# Fitting a nanobody to an acylphosphatase

A binder faces a chemical problem when greasy side chains, charged groups and exposed loop backbone lie side by side. Covering the nonpolar parts is favorable, but any polar group stripped of water along the way needs a new partner. Such a site is found on this target, an acylphosphatase from Chitinophagaceae, and the binder is a 123-residue nanobody (VHH). All structures and outcomes here are predictions from models, with no experimental test behind them.

Target sequence: MTTTHLLISGKVQGVFYRISAKKMADQLGVKGWIRNTPDGNVEALLQGDQDIINRFIAWCKKGPDGAQVSSVQVATKDNTALLTAASFEIVS

Starting nanobody: QVQLVESGGGLVQAGGSLRLSCAASESTLSDYTVGWFRQAPGPEREFVATIDFSGGSTYYRNSVKGRFTISRDNAKNTVYLQMNNMKPEDTAVYYCAADGEYSPSSRSDNEYWGQGTQVTVSS

Modelled complex:
Amino acid sequence: MTTTHLLISGKVQGVFYRISAKKMADQLGVKGWIRNTPDGNVEALLQGDQDIINRFIAWCKKGPDGAQVSSVQVATKDNTALLTAASFEIVS
Amino acid sequence: QVQLVESGGGLVQAGGSLRLSCAASESTLSDYTVGWFRQAPGPEREFVATIDFSGGSTYYRNSVKGRFTISRDNAKNTVYLQMNNMKPEDTAVYYCAADGEYSPSSRSDNEYWGQGTQVTVSS
């Protein structure tokens, strides 16, 4: 089983990015987590159908009004233990 | 911890006006982007407006542009939502929220919500 990791860069903290992402993830059925990073970025780990994950990533490149997303770096990994959780959550 | 308290909700006739206030008691709102969200009878809270500290920028849901104005008064540590020309579809519980950048000295998620204030627009 695989997971998708995102590093989202730009003006993405303090713009309601994480709550907007959670709303989108819940609507699409994406599981995993999202957090602010100490270096000013947003990091997420995703599990779900690849089509749904691709739609979520497309939204992430835009973000909410007020965000200025400069990049979304995507990586796929084979560790899925954390993504057996039932929901998408904002974490620290 | 940031504690947010909304006030100013109530009953208003269509076409009328209300002003909501969001005050913080334990921290300075000027360090945060502050937003208003609302929940009508239905499944989800929806974005209404935000005011960005660092850029002085405001953003609005399309259906409220030209009718609602978000503003801040840092001396009073308060953010306002002026709602004019109100319509029945504006009826909802209105929530104030604050979102900050990462800080090792604050709450780990650095996102805060008020308890909500009811706004009802009668026709």

Numbering runs sequentially along each chain and follows no antibody scheme. At the outset, the binder's T33, F37, T50, A97 and D99 surround target F16. Its third binding loop, CDR3, also reaches target Q13, R18, N36 to P38 and S92, while framework residue W113 rests on target I19.

Each round mutates the nanobody and compares the result with the working design, meaning the best one so far.

## Round 1: Position 35

The first mutation is G to L at position 35 in CDR1, where the glycine only grazes target F16. The variant underperforms badly in silico and is discarded. No reliable binding pose emerges. Glycine has just a hydrogen for a side chain, so leucine may be filling space that the target's ring needs.

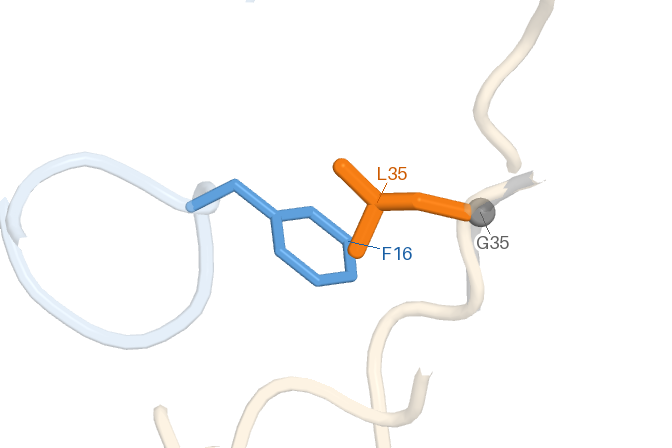
G to L at position 35 near target F16, overlaid on the earlier pose, with the old side chain gray, the new one orange and target residues blue. Dashes in these pictures mark polar contacts in a single prediction; only those that persist from model to model count as bonds in the text.

## Round 2: Position 109

In CDR3, D109 hydrogen bonds through its backbone to target R18. The mutation is D to N at position 109. It is predicted to improve binding and enters the working design.

N109 keeps that bond, settles against target I90, V91 and S92, and hydrogen bonds to both the backbone and side chain of S92. Asparagine is about the size of aspartate, but it is neutral and can donate hydrogen bonds, which probably suits the target's chain end better.

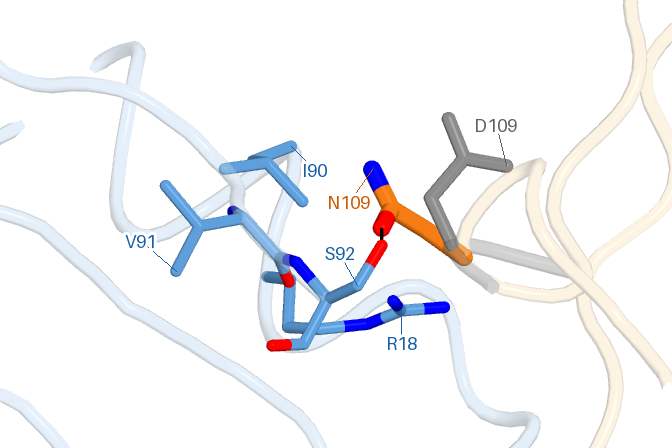
D to N at position 109, with target R18, I90, V91 and S92.

## Round 3: Position 35

G to L at position 35 is now tried with N109 present, and the glycine still lies at the edge of target F16. The mutation is expected to hurt severely and is dropped. Again the complex has no dependable pose, suggesting that the gain in CDR3 cannot offset crowding here.

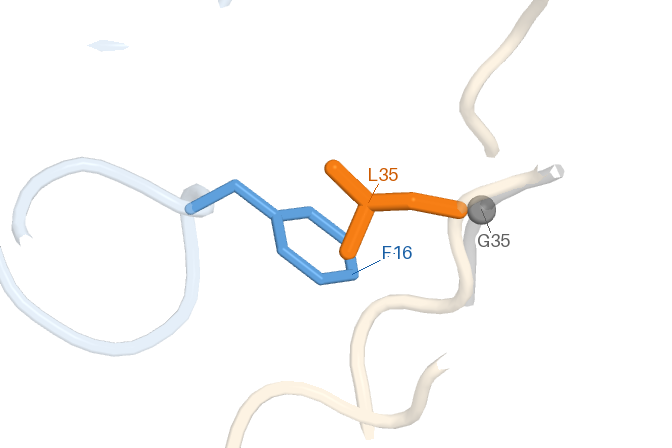
G to L at position 35 beside target F16, overlaid on the earlier pose.

## Round 4: Position 111

Next comes E to V at position 111 in CDR3. In the working design, this glutamate only brushes target R18, I19 and I90. Predicted binding is essentially unchanged, so E111 stays. The valine packs against target I19, and this nonpolar contact may roughly balance the loss of a negative charge near the arginine.

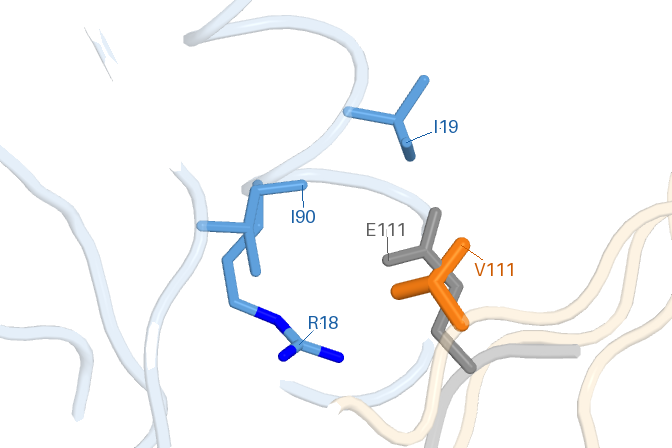
E to V at position 111, with target R18, I19 and I90.

## Round 5: Position 109

Binder N109 lies along target I90 to S92 and hydrogen bonds to R18 and S92. The mutation N to Y at position 109 is predicted to destabilize the complex greatly, and asparagine is retained. The variant cannot be placed with confidence. A large, rigid ring probably fits poorly where the compact amide sits.

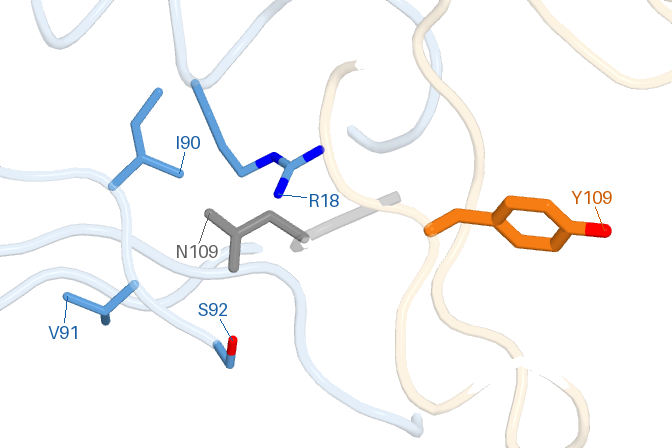
N to Y at position 109, overlaid on the earlier pose, with target R18, I90, V91 and S92.

## Round 6: Position 97

The mutation is A to L at position 97, at the base of CDR3, where alanine's methyl group meets target F16. This variant underperforms by a wide margin in silico and is set aside. It yields no trustworthy pose. Both residues are nonpolar, so size is the likely trouble: alanine already reaches the ring, and leucine may push it away.

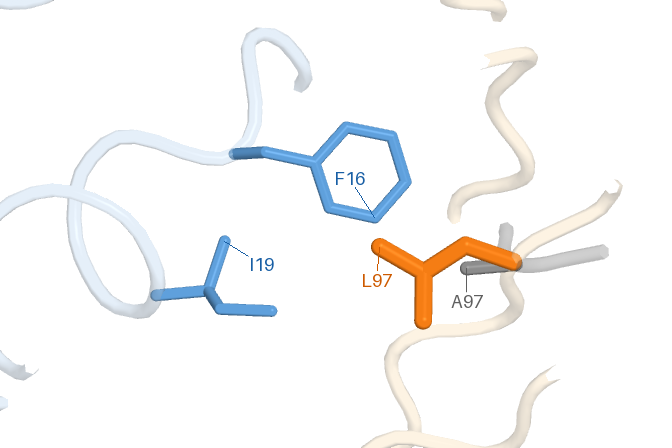
A to L at position 97, with target F16 and I19.

## Round 7: Positions 33 and 110

This round pairs T to G at position 33 in CDR1 with N to D at position 110 in CDR3. T33 hydrogen bonds to the backbone of target G14 and packs against F16, while N110 has only slight contact with target R18. The pair is predicted to impair binding, and neither is kept.

G33 hardly reaches target G14 or F16, and D110 remains marginal to R18 despite its complementary charge. Binder G100 gains a backbone hydrogen bond to target G14. Either mutation, or both, could be responsible for the decline.

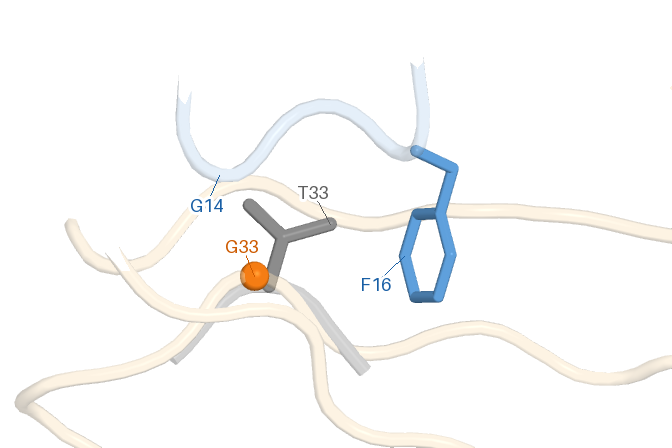
T to G at position 33, with target G14 and F16.

## Round 8: Positions 35 and 101

G to L at position 35 is combined with E to K at position 101 in CDR3. The glycine skims target F16, and the glutamate packs against target Q13. The combination is expected to hurt badly and is dropped, with no credible pose to inspect. Since the leucine does comparable damage alone, this says little about the lysine.

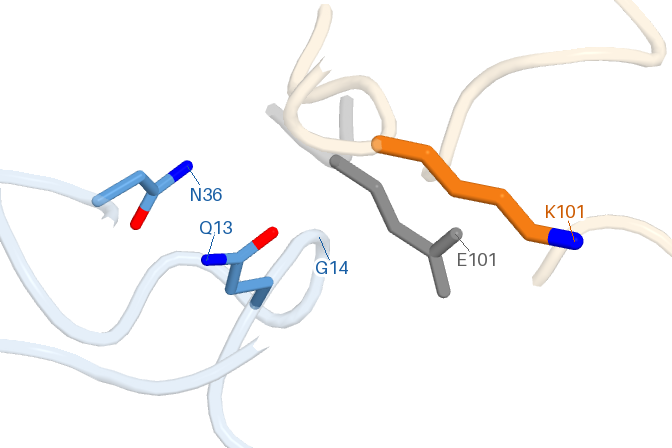
E to K at position 101, overlaid on the earlier pose, with target Q13, G14 and N36.

## Round 9: Positions 99 and 109

The mutations are D to A at position 99 and N to R at position 109, both in CDR3. D99 packs against target G14 and F16, hydrogen bonds to the backbone of V15 and F16, and forms a salt bridge with R18. N109 contacts target R18 and I90 to S92.

Together they are predicted to destabilize the complex severely, so the working design stands. The pose becomes uncertain. Alanine cannot make the carboxylate's polar bonds, and arginine brings bulk and positive charge near target R18, but their effects cannot be separated.

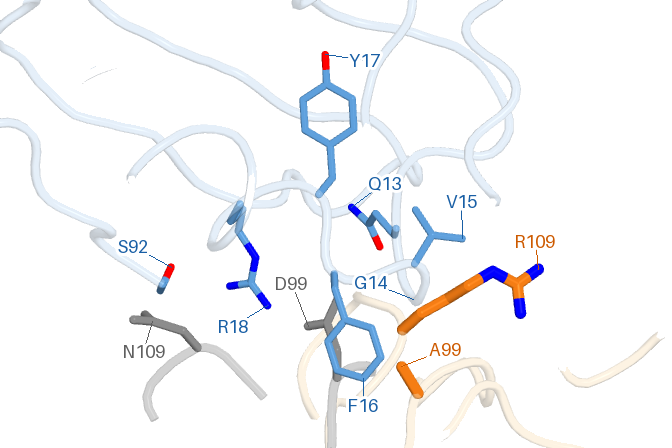
D to A at position 99 and N to R at position 109, with target Q13 to R18 and S92.

## Round 10: Position 99

D to S at position 99 alters only the aspartate that links the target's G14 to F16 backbone region with R18. In silico, the variant heavily underperforms, and D99 stays. No reliable pose is found. Serine is polar but shorter and uncharged, so it probably cannot both accept hydrogen bonds from the loop's NH groups and hold the arginine.

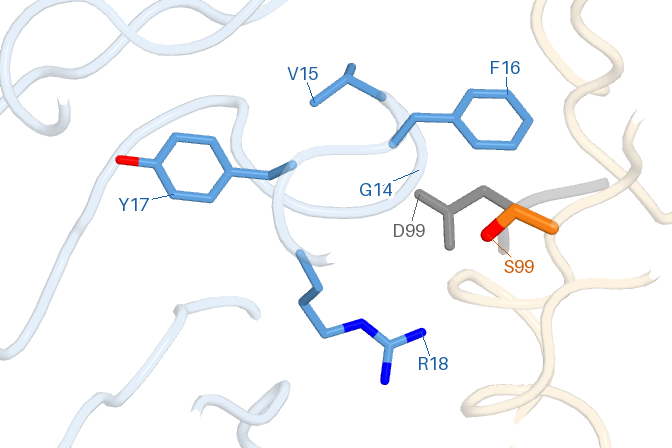
D to S at position 99, with target G14, V15, F16, Y17 and R18.

## Round 11: Position 50

T50 in CDR2 packs against target F16, and the mutation is T to W at position 50. It is predicted to impair binding and is not adopted.

The tryptophan touches target V15 and G66 as well as F16. Binder T33 also gains packing on target G14, binder G100 a backbone hydrogen bond to R18, and binder E111 packing on I19. These added contacts do not explain the decline, though the bulky ring may introduce strain.

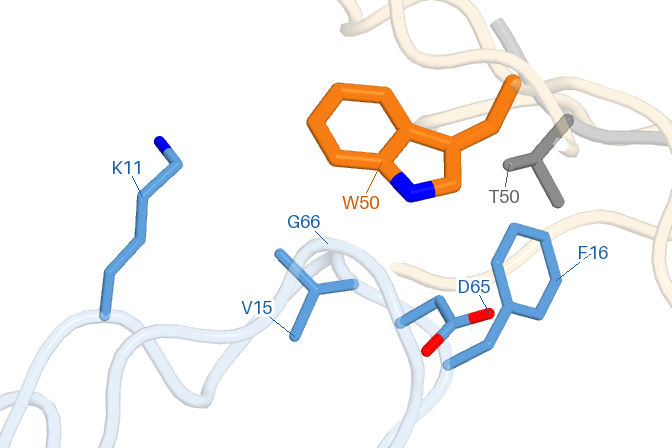
T to W at position 50, with target K11, V15, F16, D65 and G66.

## Round 12: Position 59

Y to D at position 59 replaces a CDR2 ring that rests on target D65 and G66. The mutation is expected to hurt greatly, so tyrosine remains. The aspartate scarcely reaches either residue, although binder T33 gains packing on target G14. Losing a broad surface probably matters, and a negative charge near target D65 may add repulsion.

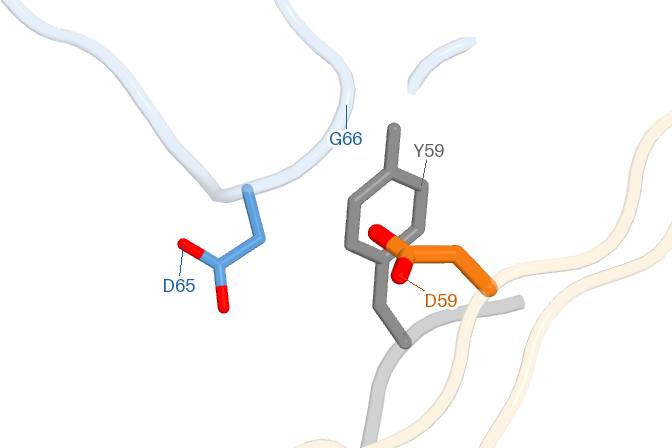
Y to D at position 59, with target D65 and G66.

## Round 13: Positions 33 and 59

Here T to V at position 33 accompanies Y to R at position 59. The threonine hydrogen bonds to target G14 and touches F16, and the tyrosine covers target D65 and G66. The variant underperforms sharply in silico and is discarded.

V33 packs against target G14 and F16 but has no hydroxyl for hydrogen bonding. R59 packs only against G66, with no salt bridge to target D65. Loss of the ring would fit round 12, but the valine may also contribute.

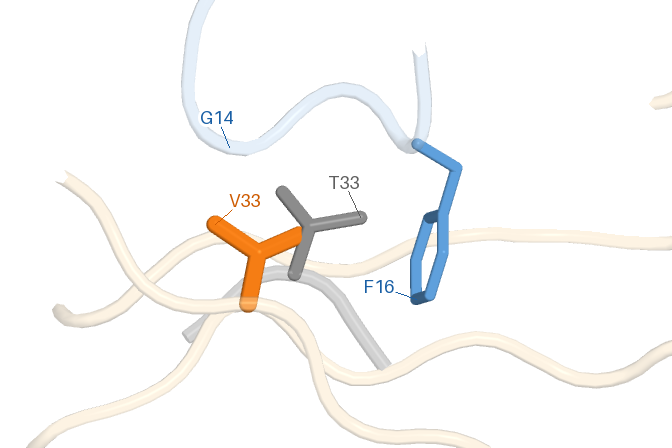
T to V at position 33, with target G14 and F16.

## Round 14: Positions 33 and 101

T to G at position 33 is paired with E to K at position 101. T33 contacts target G14 and F16, and E101 lies against target Q13. The pair is predicted to stabilize the complex, and both join the working design.

G33 makes only faint contact with the target, and K101 packs against Q13 as glutamate did, so the contacts leave the gain unexplained. Neither mutation is tested alone. Still, the threonine's hydrogen bond appears dispensable in this combination.

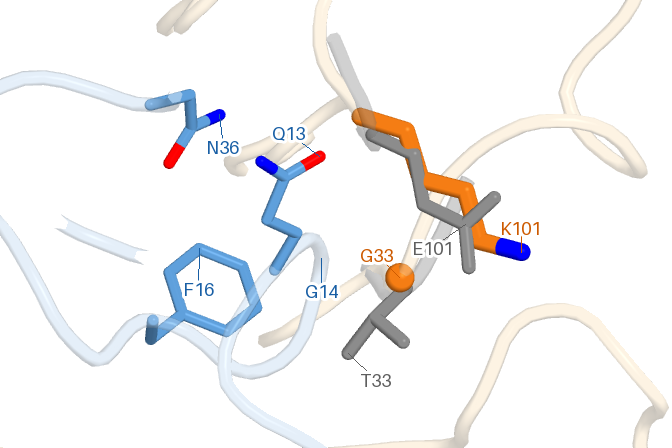
E to K at position 101 and T to G at position 33, with target Q13, G14, F16 and N36.

## Round 15: Position 111

E to V at position 111 is tried with G33 and K101 in place, and the glutamate now packs against target I19. The variant outperforms the working design in silico and replaces it.

V111 contacts both target I19 and I90. Binder F37 also reaches I19, while binder G100 hydrogen bonds through its backbone to target R18, and binder N109 bonds to the backbone of target I90. Valine plausibly suits the isoleucines, but its neutral result in round 4 suggests that the benefit depends on the surrounding design.

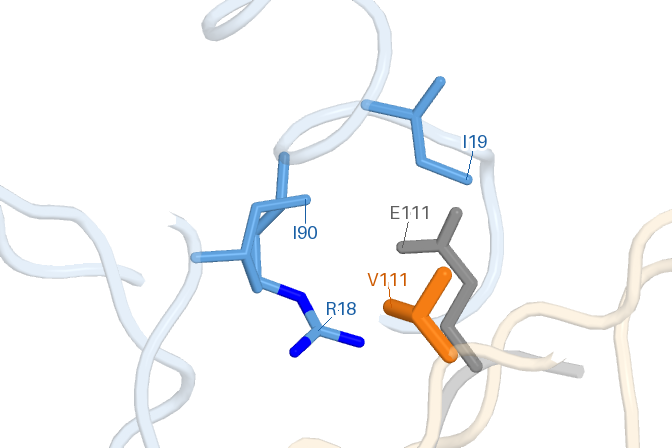
E to V at position 111, with target R18, I19 and I90.

## Round 16: Position 35

The updated working design receives G to L at position 35, where glycine still just grazes target F16. The mutation is predicted to impair binding severely and is dropped.

This time a pose is available. L35 packs against target F16, but binder F37 and T50 lose that ring, and binder N109 loses its bond to target I90. The leucine seems to displace F16 from its other partners.

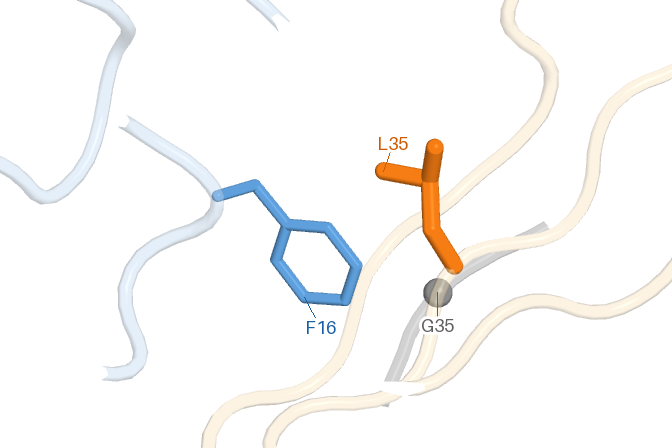
G to L at position 35, with target F16.

## Round 17: Position 110

N to Y at position 110 changes a CDR3 residue that is only marginally in contact with target R18. A large predicted destabilization follows, and N110 stays. No dependable pose is obtained, and the slight original contact offers no explanation. Tyrosine might disturb the loop's shape or crowd the interface.

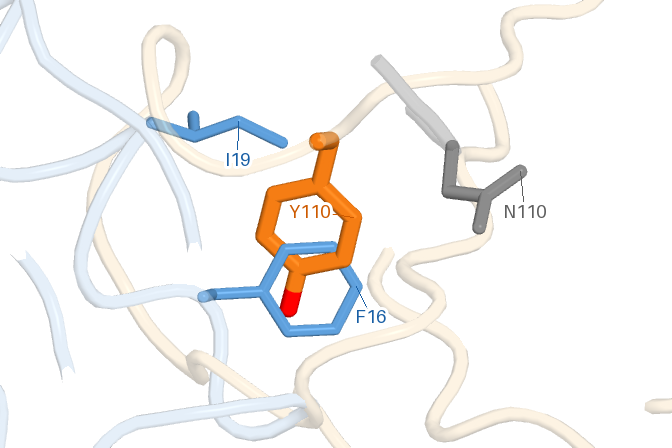
N to Y at position 110, overlaid on the earlier pose, with target F16 and I19.

## Round 18: Position 109

Binder N109 now packs against target I90 and V91, and hydrogen bonds to R18 and the I90 backbone. The mutation N to Y at position 109 is expected to hurt badly and is not kept.

The tyrosine packs against target R18, I19 and I90 without those hydrogen bonds. Meanwhile, binder F37 loses target I19, and binder V111 loses target I90. The ring probably intrudes on its neighbors' contacts.

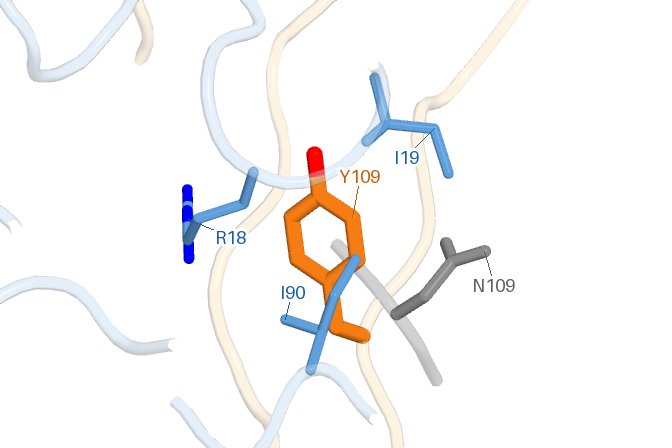
N to Y at position 109, with the earlier binder overlaid on the new pose, beside target R18, I19 and I90.

## Round 19: Positions 31 and 35

D to N at position 31 joins G to L at position 35, both in CDR1. D31 has no consistent target contact, and G35 lightly touches target F16. The pair strongly underperforms in silico, leaving the working design unchanged.

N31 also lacks a lasting contact. L35 meets target F16, while binder F37 loses F16 and I19, and binder T50 loses F16. Binder S57 gains a hydrogen bond to target K11. The resemblance to round 16 points to the leucine as the likely cause.

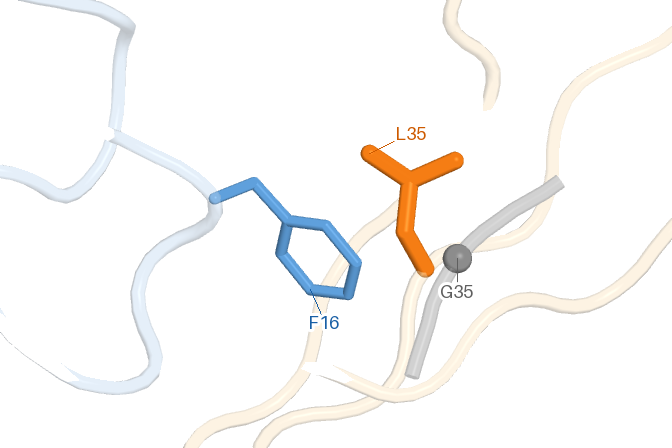
G to L at position 35, with target F16.

## The resulting design

The best design overall comes from round 15 and carries G33, K101, N109 and V111. It far outperforms the starting nanobody in silico, and its interface is predicted with confidence.

Final sequence: QVQLVESGGGLVQAGGSLRLSCAASESTLSDYGVGWFRQAPGPEREFVATIDFSGGSTYYRNSVKGRFTISRDNAKNTVYLQMNNMKPEDTAVYYCAADGKYSPSSRSNNVYWGQGTQVTVSS

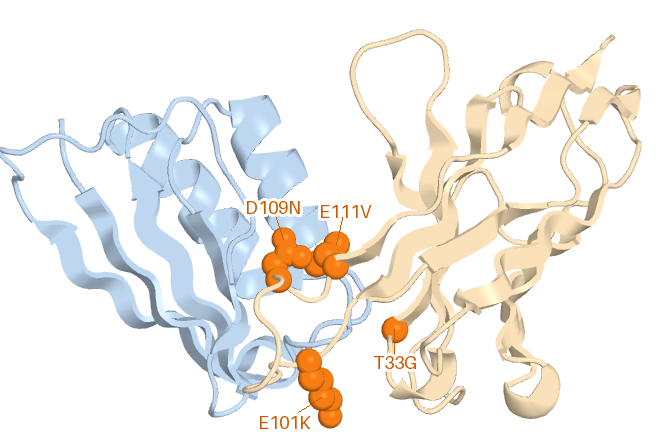
The whole final complex, with the target pale blue, the binder pale orange and the side chains that differ from the start as orange spheres.

## What this target wants from a binder

The predictions favor leaving room for target F16 among binder F37, T50 and A97, with glycine at position 35. Beside it, they favor aspartate at binder position 99, which engages the target's G14 to F16 backbone and the charge of R18.

Around target I19 and I90, the preferred combination is a compact, neutral amide at binder position 109 and, in this background, a small nonpolar valine at 111, supported by F37 and W113. Tyrosine is favored at binder position 59, over target D65 and G66. G33 and K101 are supported only as a pair. Binder Y102 against target Q13 and N36 to P38, D52 with target K11, and E44 with target Q27 also contribute modelled contacts, though none is probed by mutation.

The predictions argue against bulky replacements at binder positions 35, 50, 97, 109 and 110, and against removing the carboxylate at 99 or the ring at 59. On this surface, they favor side chains that fit without displacing their neighbors' contacts.